A nanobody against a MaoC-like domain-containing protein

The target was a MaoC-like domain-containing protein from Oceanospirillales.

Target sequence: MVPFKWIIILSASEVIALRVIHSLEELDDSLGRPLAVSDWFEVDQQRIDAFAAVTGDRQWIHCDVERAVSESPYGTTIAHGYLVLSMIVTMAESCYRIDGFSSKLNYGLNRARFIQPVPCGSRVRARFVPQAIHYKGEGRYQLVTDVAIELEDRQEPACVAQSITLLMP

Starting nanobody, numbered sequentially along the chain: EVQLVESGGGLVQPGGSLRLSCTASGMISSPNAMGWYRQAPGNQRELAATIASDGYTRYADSVKGRFTISRDKNTVYLQMNSLKPEDTAVYYCHLFLWYGGSGVDEYWGQGTQVTVSS

Predicted complex (target, then binder):
Amino acid sequence: MVPFKWIIILSASEVIALRVIHSLEELDDSLGRPLAVSDWFEVDQQRIDAFAAVTGDRQWIHCDVERAVSESPYGTTIAHGYLVLSMIVTMAESCYRIDGFSSKLNYGLNRARFIQPVPCGSRVRARFVPQAIHYKGEGRYQLVTDVAIELEDRQEPACVAQSITLLMP
Amino acid sequence: EVQLVESGGGLVQPGGSLRLSCTASGMISSPNAMGWYRQAPGNQRELAATIASDGYTRYADSVKGRFTISRDKNTVYLQMNSLKPEDTAVYYCHLFLWYGGSGVDEYWGQGTQVTVSS
């Protein structure tokens, strides 16, 4: 028997809803204000090990579970900073979508800072605040978004970044 | 280069108290953790207590309730109360630097002897 949990009474505070921005005008009206917050995502050892395998970064603090338990100040392994940063894409897709463009290019980052280590087994979520739209000609727009990757039960974020999305006609 | 300067060890009777201090010199990036590891003769070095730059603390089970770690910027303090002969060890100050992306560095003090005997 697999329990199937449904939200019996739905309200704005109880619904995990995808925020949909329908136009450039609506996007412009949202600048400077929180657009969306993702659900929590667990960062477990399997995810950390997969990232280590793909990138070759197998430092003991990420991959040596026995050593981390005994020697790490966190009592666990920690996620790679770049792993946590890379999760922005998945977290964004889980909580908002911008319509009205043929495609969207992950163009890069203006900056990123790794603020707190993410211990194995922790949950993270992303908070998105669009900040600026820059016209780039030929119907293209750059969207600059501030992203805070929050660490459950901590006051300071795990990572802060400013992402750049190129919106294509 | 980071250097760790420790002080506060010594000889004390069971039930007594000692306070260790350690100051990290040089540029210390955030996030980091500082703390104390100890090694008794014939044993492996083990965690006693650590405190991260965001205030997160961790204690070995054997010292919980008796030791208190605290921190003022680059100086870490270990208040050791109700000392037992089993606490006899060399206590090493430890600095753990996390460089965000994928890098870690560790620095160790030279150690200070704590001896608890009647």
């Amino acid at each position: 028997m697999v329990p199937f949990k449904w939200i019996i009474i739905l309200s704005a505070s109880e619904v995990i809803a995808l925020r949909v921005i329908h136009s450039l005008e609506e996007l412009d009206d949202s600048l400077g204000r929180p657009l969306a917050v993702s659900d929590w995502f667990e960062v477990d050892q399997q995810r950390i090990d997969a990232f280590a395998a793909v990138t070759g970064d197998r430092q003991w603090i990420h991959c040596d579970v026995e050593r981390a338990v005994s020697e790490s100040p966190y009592g666990t392994t920690i996620a790679h900073g770049y792993l946590v940063l890379s999760m922005i894409v998945t977290m964004a897709e889980s909580c908002y979508r911008i319509d009205g463009f043929s495609s969207k290019l992950n163009y890069g980052l203006n900056r990123a800072r790794f603020i707190q280590p993410v211990p194995c087994g922790s949950r993270v979520r992303a908070r998105f605040v669009p900040q600026a739209i820059h016209y780039k000609g030929e119907g293209r727009y750059q969207l600059v978004t501030d992203v805070a990757i929050e660490l459950e039960d901590r006051q300071e974020p795990a990572c802060v970044a400013q992402s750049i999305t190129l919106l294509m006609p | 280069e980071v250097q760790l300067v420790e002080s506060g060890g010594g000889l004390v009777q069971p039930g007594g108290s000692l306070r260790l201090s350690c100051t990290a010199s040089g540029m210390i990036s955030s996030p980091n953790a500082m703390g104390w590891y100890r090694q008794a003769p014939g044993n492996q070095r083990e965690l006693a207590a650590t405190i991260a730059s965001d205030g997160y603390t961790r204690y070995a089970d054997s010292v919980k309730g008796r030791f208190t770690i605290s921190r003022d910027k680059n100086t870490v303090y270990l208040q050791m109360n109700s000392l037992k002969p089993e606490d006899t060890a060399v206590y090493y100050c430890h600095l753990f630097l996390w460089y965000g992306g994928s890098g870690v560095d560790e620095y160790w003090g030279q150690g200070t002897q704590v001896t608890v005997s009647s």

All structures and binding changes described here were computed, and none was checked by experiment.

The first variant mutated the nanobody's arginine 58 to asparagine in CDR2 and serine 102 to glycine in CDR3. Arg58 had hydrogen-bonded to the backbone of target Val69 and Ser72, and the Ser102 backbone to target Gln59. The pair was predicted to stabilize the complex greatly, and both mutations were kept. Neither new residue made firm contact, but nanobody Pro31, Leu47 and Ala52 gained packing on target Gln116, Pro73 and Tyr74, respectively. The interface may have settled more closely, though neither mutation can be credited alone.

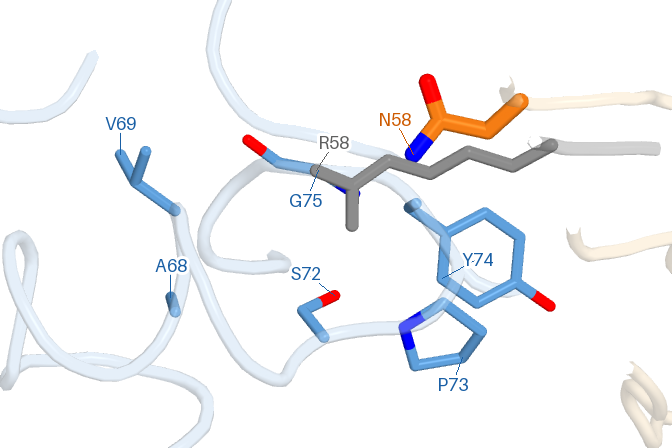
Arginine 58 to asparagine beside target Val69 and Ser72 to Gly75, with the old side chain gray, the new orange and target residues blue. The close-ups each come from a single predicted structure, whose polar contacts are dashed; the discussion ignores those that don't recur across predictions.

Next came tryptophan 98 to serine in CDR3. The tryptophan had rested against target Ile78, Gly81, Phe114, Gln116 and Pro117. A large destabilization was predicted. Serine only grazed Ile78 and Pro117, and a new backbone hydrogen bond from nanobody Gly100 to target Gly81 apparently could not replace the buried ring.

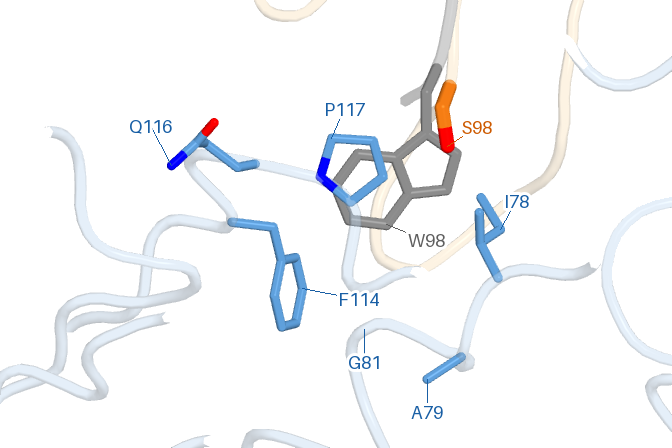
Tryptophan 98 to serine, with target Ile78, Gly81, Phe114, Gln116 and Pro117.

Another variant combined tryptophan 98 to tyrosine with glycine 100 to leucine. Beside the broad Trp98 contact, Gly100 had only brushed target Gly81 and Phe114. This was predicted to destabilize the complex severely. Tyrosine retained Ile78 and Pro117 and hydrogen-bonded to target His62, while leucine covered Phe114, Gln116 and Pro117. Two side chains sharing this surface may have fitted worse than one tryptophan.

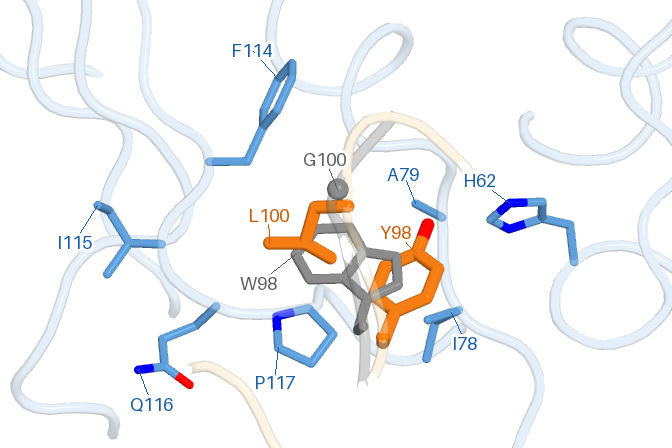
Tryptophan 98 to tyrosine and glycine 100 to leucine, with target His62, Ile78, Phe114, Gln116 and Pro117.

Tryptophan 98 to phenylalanine was then paired with glycine 103 to methionine, exchanging the same broadly packed ring and a glycine that skimmed target Gln59. The modelled complex was destabilized. Phenylalanine reached target Tyr74, Ile78 and Pro117 but not Phe114 or Gln116, methionine added no packing, and nanobody Phe96 lost target Ile61 and Tyr74. Either mutation could have been responsible.

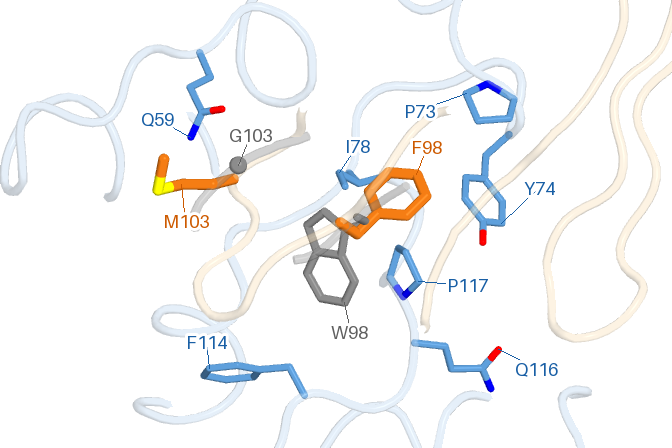
Tryptophan 98 to phenylalanine and glycine 103 to methionine, with target Gln59, Tyr74, Ile78, Phe114 and Pro117.

Phenylalanine 96 to tyrosine altered a CDR3 ring lying against target Ile61, Pro73 and Tyr74. The prediction was a sharp destabilization. Tyrosine kept all three partners, although nanobody Ala52 lost Tyr74. Its hydroxyl may have been buried without a hydrogen-bond partner, which is costly in a nonpolar site.

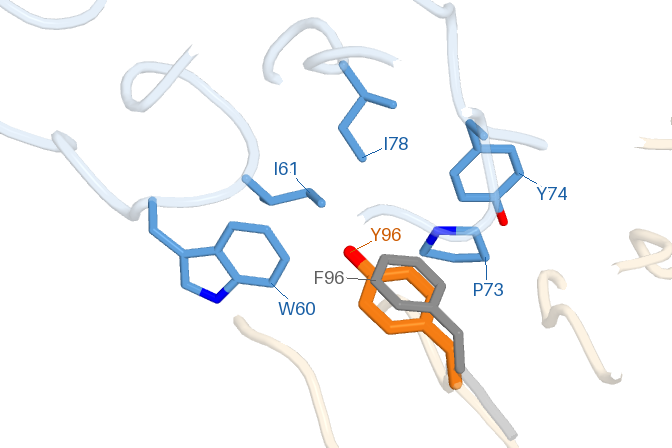
Phenylalanine 96 to tyrosine, with target Ile61, Pro73 and Tyr74.

Glycine 103 to leucine, made alone, revisited the fringe contact with target Gln59. It was predicted to destabilize the complex. Leucine hardly reached Gln59, and nanobody Phe96 lost target Tyr74. The loop may need glycine's backbone freedom here.

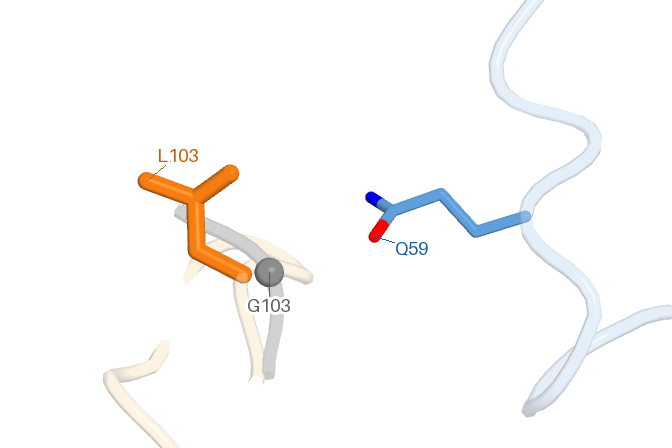
Glycine 103 to leucine, with target Gln59.

Glutamate 106 to leucine replaced the CDR3 residue that formed a salt bridge with target Arg67. Predicted stability was essentially unchanged, and the glutamate stayed. Leucine lay against target Trp60 and Glu71 while neighboring contacts rearranged, so nonpolar packing probably offset the lost charge pair.

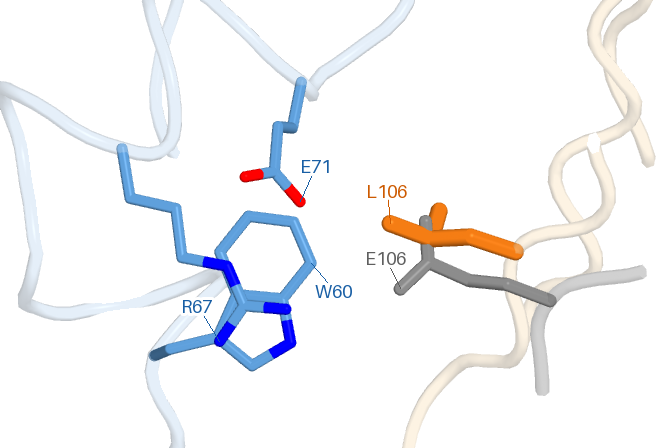
Glutamate 106 to leucine, with target Trp60, Arg67 and Glu71.

The next variant joined alanine 33 to serine, in CDR1, with glycine 103 to serine. Ala33 had sat against target Pro73, and Gly103 near target Gln59. Together they were predicted to destabilize the complex strongly. Both contacts persisted, while nanobody Ala52 lost target Tyr74. A hydroxyl against proline, a less flexible CDR3, or both might explain the drop.

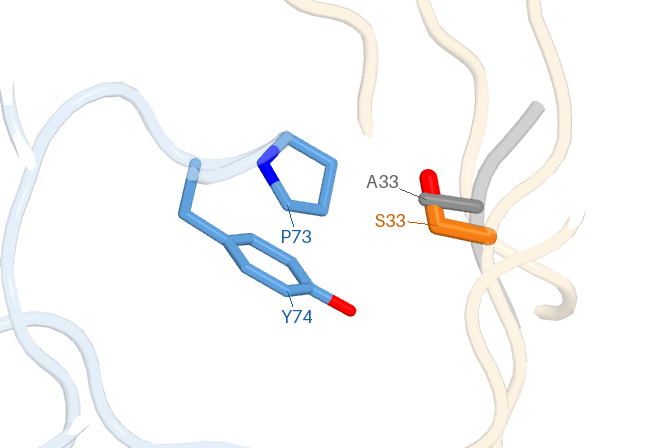
Alanine 33 to serine, with target Pro73 and Tyr74.

Asparagine 32 to isoleucine changed a CDR1 residue in only faint contact with target Tyr74. This mutation was predicted to stabilize the complex and joined the best design so far. Isoleucine packed against target Gln116 and Pro117, taking over from nanobody Pro31, while nanobody Asp54 and Val104 gained target Glu156 and Trp60, respectively. The branched, nonpolar side chain probably covered the proline more effectively.

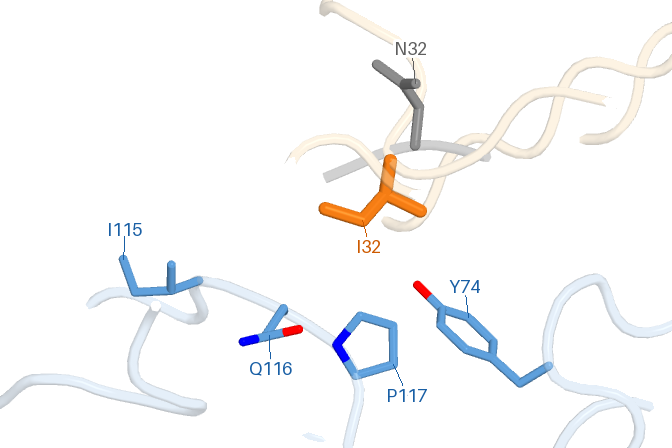
Asparagine 32 to isoleucine, with target Tyr74, Gln116 and Pro117.

In CDR2, tyrosine 56 to tryptophan enlarged a ring that touched target Tyr74 and Arg154. The computed effect was stabilizing, so it was carried forward too. Tryptophan kept both partners, and nanobody Phe96 and Trp108 picked up target Tyr74 and Glu71, respectively. A broader aromatic face plausibly suited both the tyrosine ring and the arginine's flat, charged end.

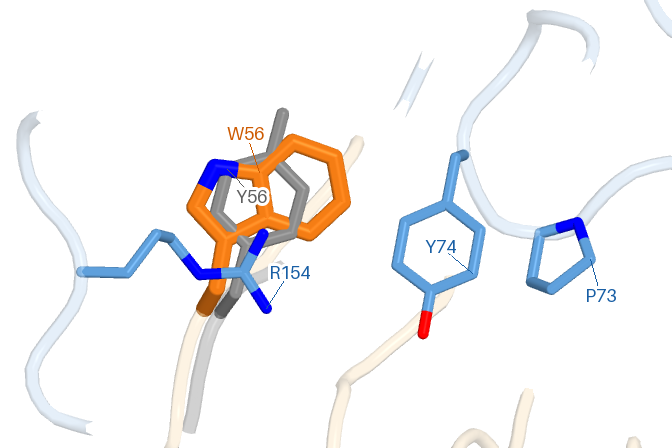
Tyrosine 56 to tryptophan, with target Tyr74 and Arg154.

Glycine 101 to lysine added a charge where CDR3 had lightly touched target Tyr82 and Phe114. The complex was predicted to lose stability. Lysine leaned on Tyr82, but nanobody Val104 and Glu106 lost target Trp60, and the salt bridge to target Arg67 broke. The long side chain may have displaced the loop.

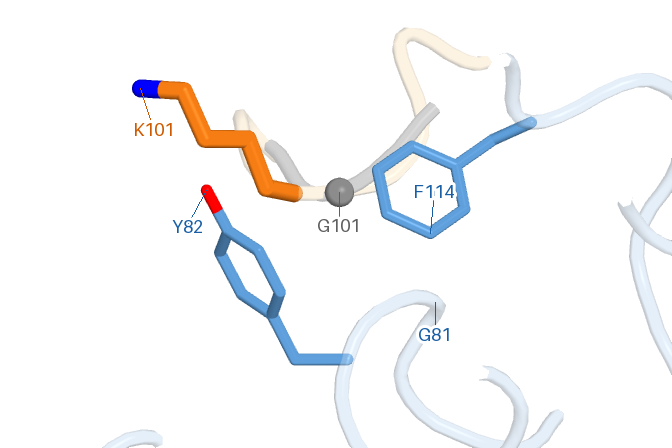
Glycine 101 to lysine, with target Tyr82 and Phe114.

Aspartate 54 to arginine reversed a CDR2 charge. Asp54 had formed a salt bridge with target Arg154, hydrogen-bonded to Gln116 and touched Glu156. The reversal was predicted to destabilize the complex heavily. Arginine paired with Glu156 but gave up the other two interactions, and probably suffered repulsion from Arg154.

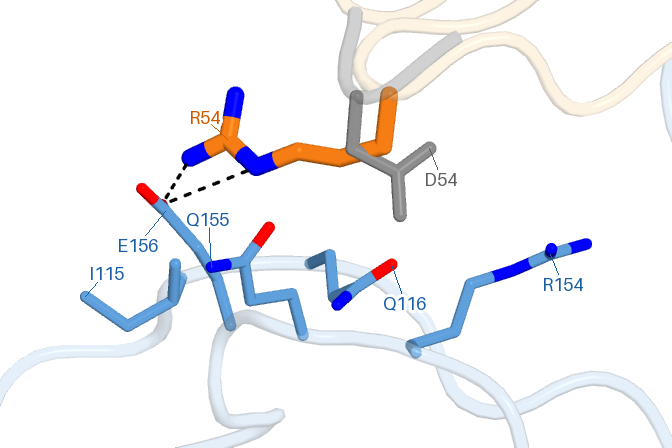
Aspartate 54 to arginine, with target Gln116, Arg154 and Glu156.

Asparagine 58 to serine was made alongside glycine 100 to serine. By now Asn58 hydrogen-bonded to the backbone of target Pro73, while Gly100 still skirted target Gly81 and Phe114. A steep destabilization was predicted. Ser58 made no lasting contact, Ser100 scarcely met Phe114, and nanobody Leu47 and Thr50 lost their packing and hydrogen bond to Pro73. Serine may have been too short at 58, but the loss of glycine could also have mattered.

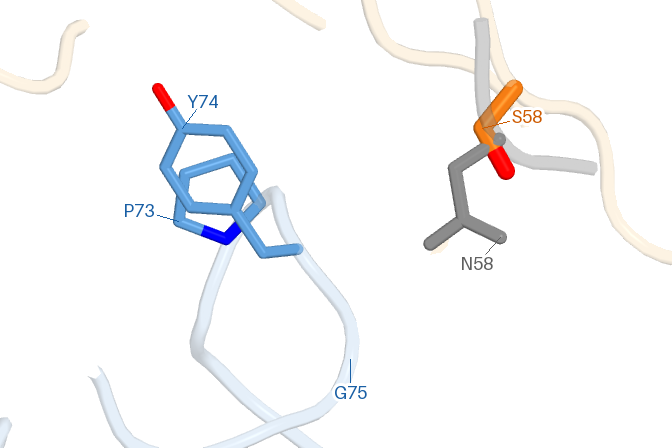
Asparagine 58 to serine, with target Pro73, Tyr74 and Gly75.

Asparagine 58 to arginine restored the starting residue at the same hydrogen bond to target Pro73. It was predicted to leave stability about level, and asparagine was retained. Arginine preserved that bond and added packing on target Tyr74, though Leu47 and Thr50 of the nanobody again loosened from Pro73. This suggested that the first variant's gain owed more to Gly102, although the surrounding design had since changed.

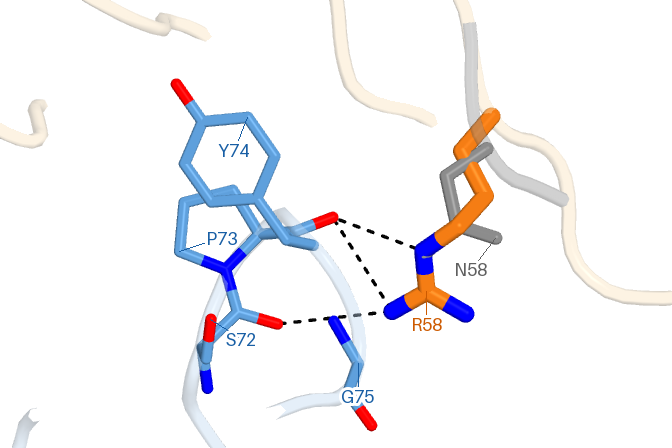
Asparagine 58 to arginine, with target Pro73 and Tyr74.

Glycine 101 to serine returned to the light contact with target Tyr82 and Phe114. No appreciable change in stability was predicted, and glycine remained. Serine packed against Tyr82 with no losses elsewhere, suggesting room for a small side chain but little benefit from one.

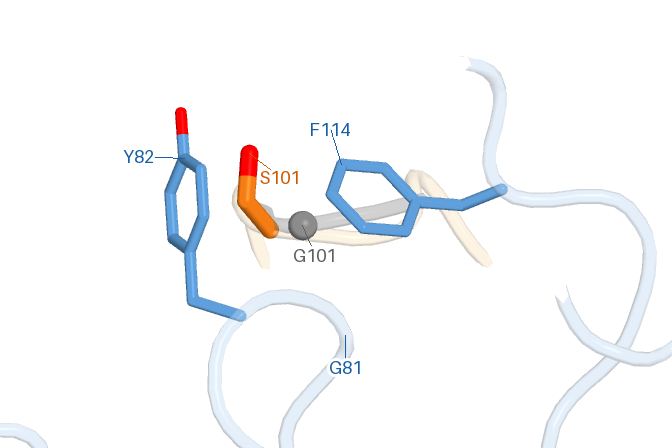
Glycine 101 to serine, with target Tyr82 and Phe114.

The best design overall carried asparagine 32 to isoleucine, tyrosine 56 to tryptophan, arginine 58 to asparagine and serine 102 to glycine. It was predicted to form a much more stable complex than the starting nanobody, with a confidently modelled interface.

Final sequence: EVQLVESGGGLVQPGGSLRLSCTASGMISSPIAMGWYRQAPGNQRELAATIASDGWTNYADSVKGRFTISRDKNTVYLQMNSLKPEDTAVYYCHLFLWYGGGGVDEYWGQGTQVTVSS

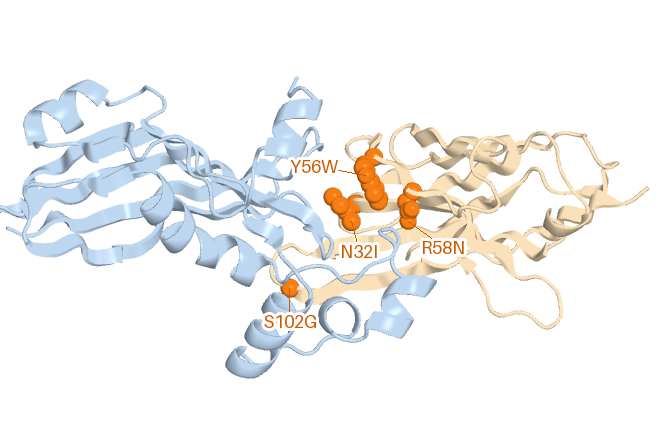
The final complex, with the target pale blue, the nanobody pale orange and the mutated side chains as orange spheres.

For this target, the predictions favor covering two largely nonpolar patches. Around target Ile78, Phe114, Gln116 and Pro117, they favor tryptophan at nanobody position 98, supported by isoleucine at 32. Around target Pro73 and Tyr74, they favor phenylalanine at 96 and tryptophan at 56, with Ala33, Leu47 and Thr50 of the nanobody against the proline. Polar interactions complete the interface: aspartate at 54 facing target Arg154, and asparagine or arginine at 58 reaching the Pro73 backbone. Position 106 accepts glutamate or leucine.

In CDR3, the predictions favor glycine at 103 and glycine or serine at 101, and probably glycine at 100 and 102, which were changed only alongside other positions. They disfavor shrinking Trp98, adding a hydroxyl to Phe96, reversing the charge at 54, and placing lysine at 101 or bulk at 103, even where the replacement makes a new contact.